Nanobody substitutions against a BclA-domain protein

The target is a BclA C-terminal domain-containing protein from Bacillota, possibly just one domain of it. The site spans several strands and neighbouring loops.

Target sequence: MDVPDNVFASFHNAEYSLQQNSLIPLVQSVPDTTGNITLSDPEHIGLEPGYYLISYKVSGLFSTPNYMQVTPSYNGTAHLETGVYFATNADGSSACGSSHFIIRAPASTILTLNYSGSAVARDAEVDMTILRLRRPL

Starting nanobody: QVQLQESGGGLVQSGGSLRLSCAASRNILDLNVMGWYRQAPGNQRELVASIFNDGRTYYVDSVKGRFTISRDIAENTVYLQMNSLNPEDTAVYYCKGARFGEYGILEYWGKGTQVTVSS

The predicted pose of the binder on its target:
Amino acid sequence: MDVPDNVFASFHNAEYSLQQNSLIPLVQSVPDTTGNITLSDPEHIGLEPGYYLISYKVSGLFSTPNYMQVTPSYNGTAHLETGVYFATNADGSSACGSSHFIIRAPASTILTLNYSGSAVARDAEVDMTILRLRRPL
Amino acid sequence: QVQLQESGGGLVQSGGSLRLSCAASRNILDLNVMGWYRQAPGNQRELVASIFNDGRTYYVDSVKGRFTISRDIAENTVYLQMNSLNPEDTAVYYCKGARFGEYGILEYWGKGTQVTVSS
């Protein structure tokens, strides 16, 4: 019996301005070759059914005080519990947050990251790694 | 504050169709996602289908191919077209909306509409 191929991908973005209430665009770093993790456009990651470890970091620079909230959506809803939230209270500040979690995708789903904050995040950097776990649904 | 009002529930024979409506008190594009949930007696409320403000949709496997979520932005209304109904679809169906606030996610629920599928 052959061992199934590992299923993984990574994505990034850098030097990007995150607009208020917008989806974070991504570029493929290491593509998945099995068809289970896809990037149909820069903002939407397709996941086939399975368990996935999802790990991401988001950082940005702010000219003025800001609330930074990054909220993932998957399985048809938004998930604050897997997001990042904090505030800065000085001009010219920076913020960085990360989240690491496992999801169960019982059906094909789209993963997105939404930025919501009180100001535009300048020079944003995003890195994301996704690994499909072998546990059957 | 957003108010959601469901309508269109009722009694239908197995194999039949119903269309549920959810009227919102404000522009539905201000809600990042809207969806339909259902709860059968003794069970937890479960997602059935959802539609995001950018138009993308999601369906749980048990309804894929039979149910269609859609919207009329001008009427601030989201619909659930339910075809090929079977008794396992019997439940109270709830409309939910969610939007990102400055802090957290603000969720809004309708009061529910009963759907009963007879064998």

All structures and binding effects here are computed, not measured. Numbering runs sequentially along each chain, without an antibody scheme. Each step alters the current lead, initially the starting nanobody, and is judged against it.

What does G to T at position 101 do in CDR3, where glycine grazes target Q69 and S116?

Prediction: Predicted affinity is much lower, and no reliable pose emerges. The loop may need glycine's flexibility or small size.

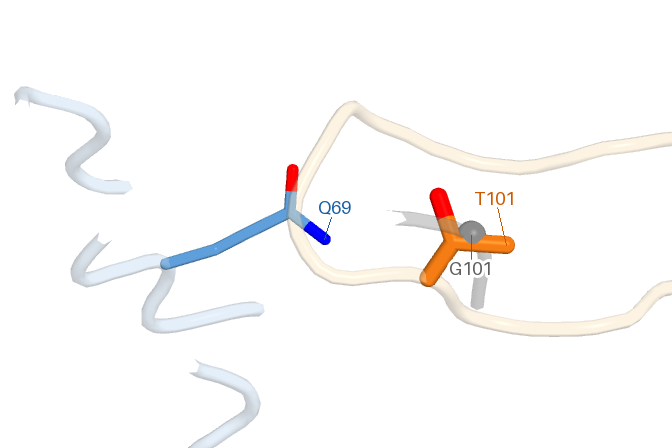
G to T at position 101 is overlaid on the earlier pose near target Q69, with the old residue gray, the new orange and the target blue. Here and below, any dashes link polar atoms that lie close in one sampled model; a bond that most other predictions lack is treated as absent in the text.

What about S to A at position 50 with Y to R at position 103? In CDR2, S50 hydrogen-bonds to the target's G76 backbone, while CDR3's Y103 rests against target Y85.

Prediction: The pair is predicted to weaken binding. Both new residues touch the same partners, but alanine cannot make the hydrogen bond, a plausible but unisolated cause.

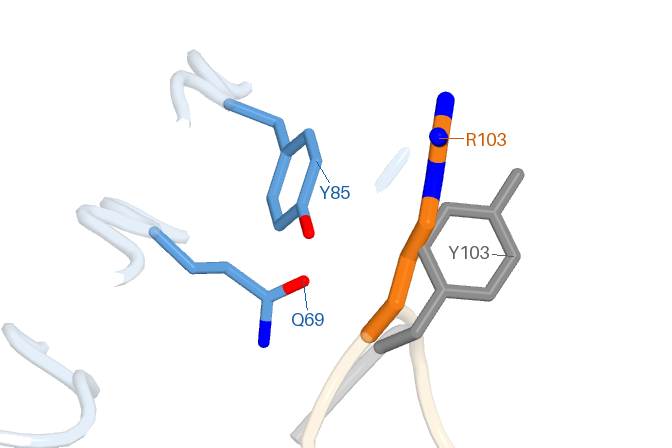
Y to R at position 103 appears with target Q69 and Y85.

How does D to T at position 54 fare, where the CDR2 aspartate hydrogen-bonds to target H44?

Prediction: The predicted effect is strongly negative, and the pose is uncertain. Neutral, branched threonine may suit the histidine less than a carboxylate does.

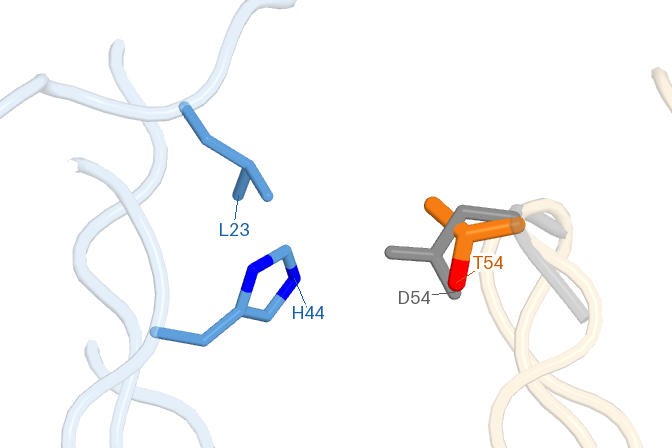
D to T at position 54 is overlaid on the earlier pose beside target L23 and H44.

What follows from E to A at position 102, a CDR3 residue that brushes target Y67 and Y85?

Prediction: Predicted affinity is far lower, with no dependable pose. Such light contacts do not explain the loss.

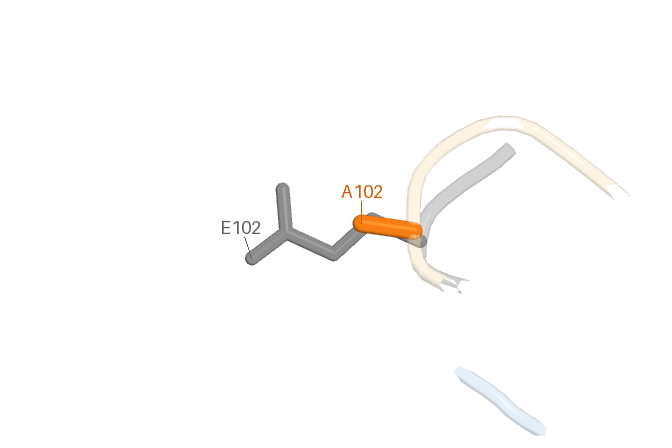
E to A at position 102 is overlaid on the earlier pose, with no target residue close enough to draw.

What if V to S at position 33 accompanies Y to F at position 103? CDR1's V33 skims target G76, and binder Y103 meets target Y85.

Prediction: This step is predicted to weaken binding greatly, leaving the placement unresolved. Losing valine's nonpolar bulk or tyrosine's hydroxyl could be responsible.

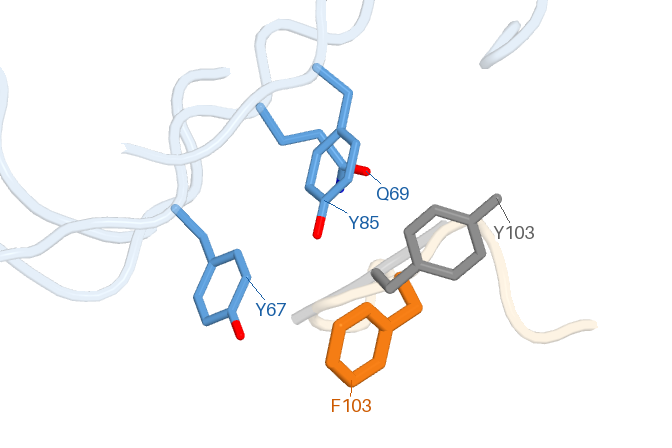
Y to F at position 103 is overlaid on the earlier pose near target Y67, Q69 and Y85.

What does S to I at position 50 do, replacing the serine that bonds to the target's G76 backbone?

Prediction: The predicted effect is sharply negative, without a credible pose. Isoleucine lacks the hydroxyl and may also crowd the target loop.

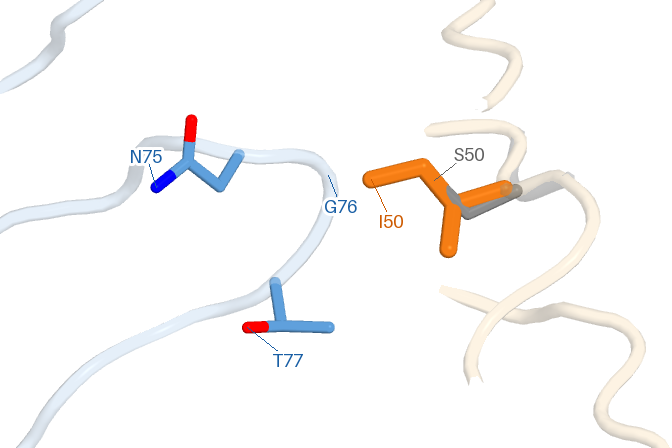
S to I at position 50 is overlaid on the earlier pose beside target N75, G76 and T77.

How about Y to F at position 58 with F to Y at position 100? CDR2's Y58 lies against target N75, G76 and T109, and CDR3's F100 against target T71, A78 and N114.

Prediction: Predicted affinity is much lower, and the binder has no clear placement. One ring loses a hydroxyl and the other gains one, so either could be at fault.

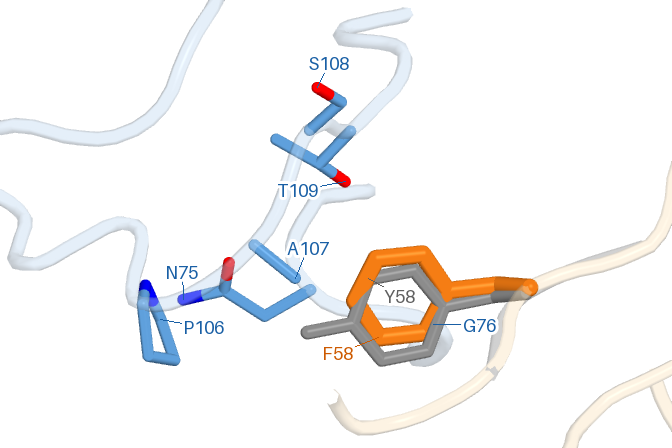
Y to F at position 58 is overlaid on the earlier pose near target N75, G76 and T109.

What comes of F to Q at position 100 with G to Q at position 104? Binder F100 contacts target T71, A78 and N114, while the backbone of CDR3's G104 hydrogen-bonds to target Q69.

Prediction: Together they are predicted to weaken binding severely, and no trustworthy pose results. Lost aromatic packing and added bulk at 104 are both possible causes.

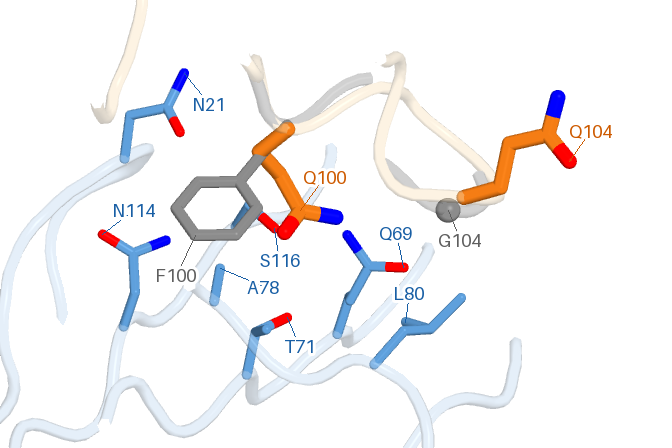
F to Q at position 100 and G to Q at position 104 are overlaid on the earlier pose near target Q69, T71, A78 and N114.

What happens with R to V at position 56 and Y to Q at position 103? CDR2's R56 touches target H44 and I110, and binder Y103 touches target Y85.

Prediction: Predicted affinity is much higher, and this becomes the current lead. V56 packs against target I110, while Q103 keeps target Y85 and adds packing and a hydrogen bond with target Y67. Valine plausibly suits the nonpolar isoleucine, and glutamine's amide the tyrosine, but neither can be credited alone.

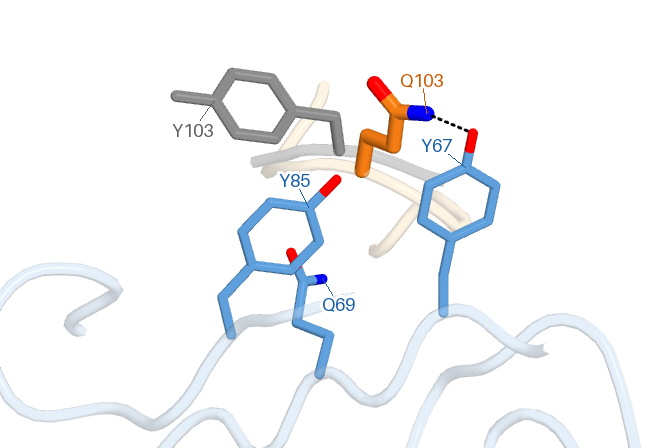
Y to Q at position 103 appears with target Y67, Q69 and Y85.

What do D to T at position 54 and Q to L at position 103 bring? The outgoing residues hydrogen-bond to target H44 and Y67 respectively, and Q103 also meets target Y85.

Prediction: The predicted effect is strongly negative. T54 touches target H44 and L103 touches target Y85, but both hydrogen bonds vanish. Threonine's earlier result suggests that it contributes.

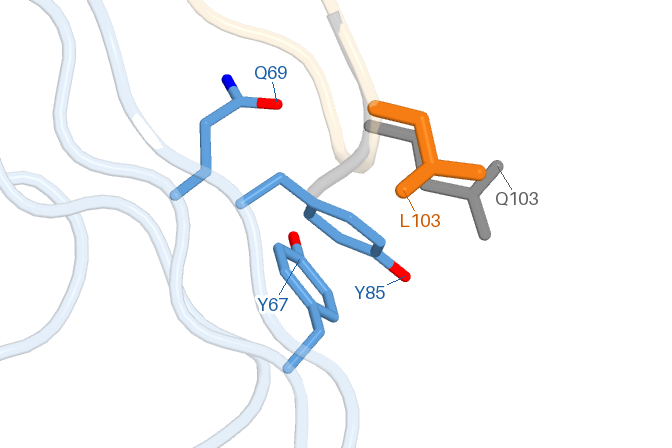
Q to L at position 103 is shown among target Y67, Q69 and Y85.

What about F to Y at position 52 with E to G at position 102? In the current lead, CDR2's F52 covers target S73, G76 and T77, and binder E102 contacts target S118.

Prediction: Predicted affinity is far lower, with the pose in doubt. Removing glutamate may again be costly, though the added hydroxyl could also matter.

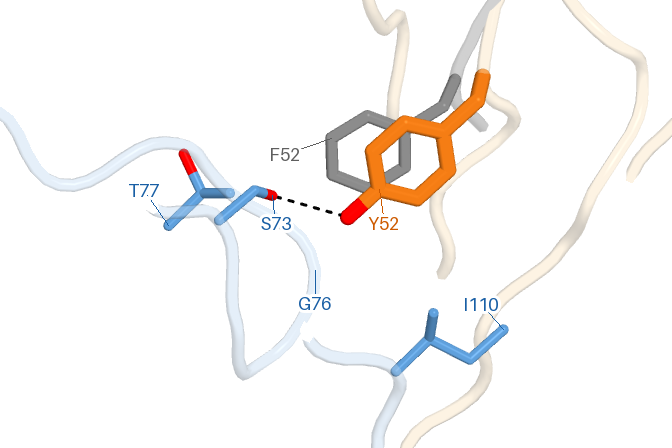
F to Y at position 52 appears with target S73, G76, T77 and I110.

How does D to E at position 54 fare, lengthening the acid that bonds to target H44?

Prediction: The substitution is predicted to weaken binding greatly. E54 keeps that bond, but binder Q103 loses its bond and packing with target Y67. The extra length may shift the binder.

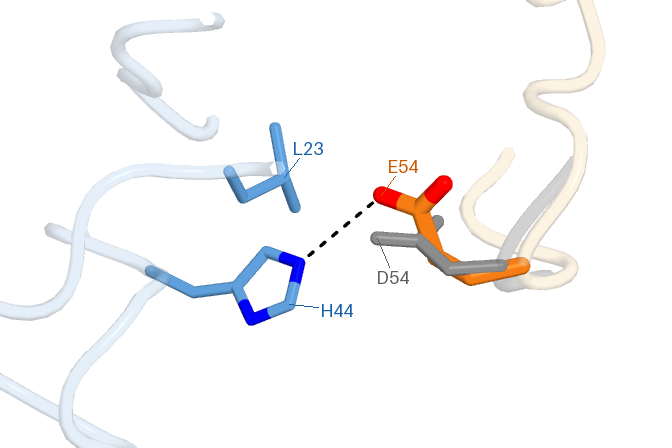
D to E at position 54 is shown beside target L23 and H44.

What does F to Y at position 100 do alone, where the ring meets target T71, A78 and N114?

Prediction: Predicted affinity is much lower. Y100 holds no consistent contact, and binder Q103 loses its hold on target Y67. The patch probably cannot accommodate the hydroxyl.

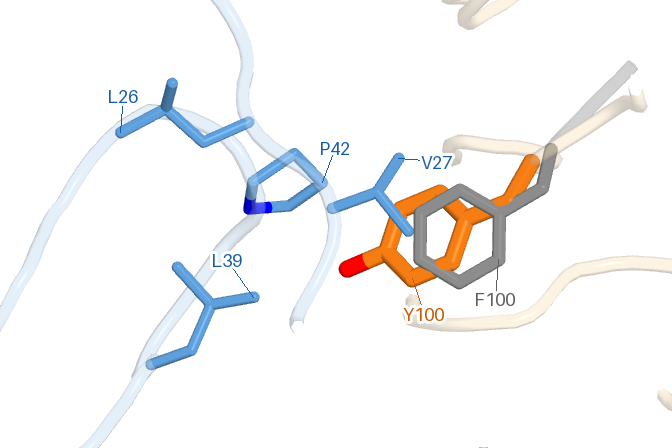
F to Y at position 100 is shown with the old binder overlaid on the new pose, near target L26, V27, L39 and P42.

What follows from G to S at position 104, whose backbone hydrogen-bonds to target Q69?

Prediction: The predicted effect is positive, making this the current lead. S104 only brushes target Q69 and L80, and binder Q103 lets go of target Y67. However, binder V56 gains target H44, while binder E102 packs against target Y67 and hydrogen-bonds to target Y85. The benefit seems to come indirectly, through a resettled interface.

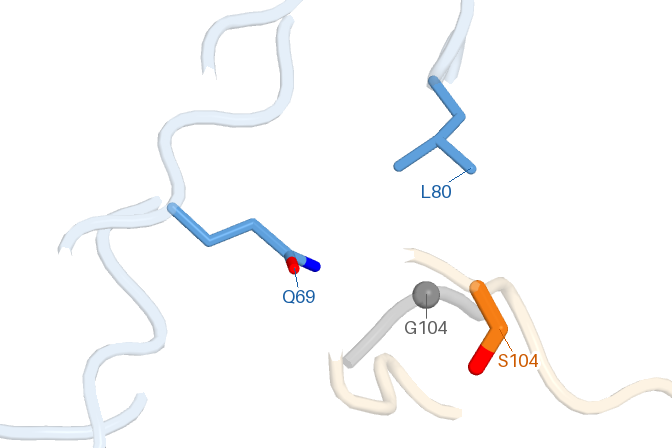
G to S at position 104 appears with target Q69 and L80.

What does I to L at position 105 do, where CDR3 rests on target A78 and L80?

Prediction: Predicted affinity is essentially unchanged, so the current lead keeps isoleucine. Leucine touches only target A78, and its similar size and nonpolar character may suffice.

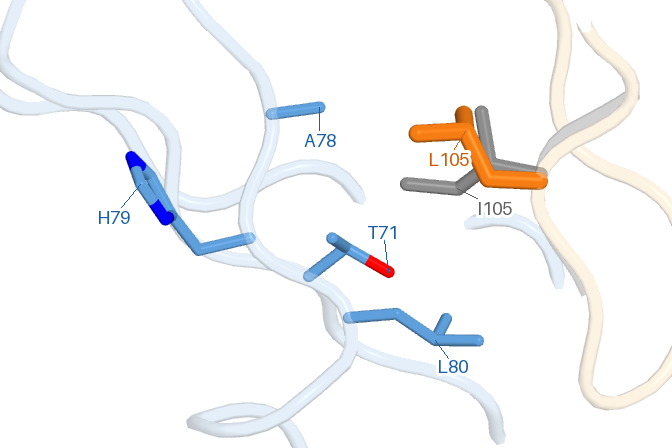
I to L at position 105 is shown with target T71, A78, H79 and L80.

The best design overall carries R to V at position 56, Y to Q at position 103 and G to S at position 104. Its predicted affinity is much higher than the starting nanobody's, and its interface is modelled with confidence.

Final sequence: QVQLQESGGGLVQSGGSLRLSCAASRNILDLNVMGWYRQAPGNQRELVASIFNDGVTYYVDSVKGRFTISRDIAENTVYLQMNSLNPEDTAVYYCKGARFGEQSILEYWGKGTQVTVSS

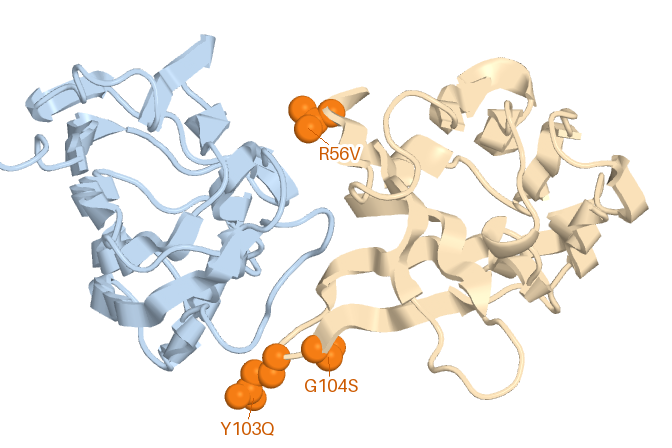
The whole final complex shows the target pale blue and the binder pale orange, with the substituted side chains as orange spheres.

What does this target want from a binder? In CDR2, the predictions favor a small hydrogen-bonding serine at 50 for the target's G76 backbone, and aspartate at 54 for target H44. Aromatic F52 and Y58 flank the G76 loop, though neither is tested alone. In CDR3, they favor phenylalanine at 100 against target T71, A78 and N114, glycine at 101 with its backbone bonded to target Q69, and glutamate at 102 against target Y67 and Y85. Serine suits 104, and either isoleucine or leucine suits 105. Compact, nonpolar V56 and polar Q103 are supported as a pair.

The predictions argue against isoleucine at 50, threonine at 54 or 101, and stripping the side chain from 102. Even conservative changes can be costly, such as one extra methylene at 54 or one added hydroxyl at 100.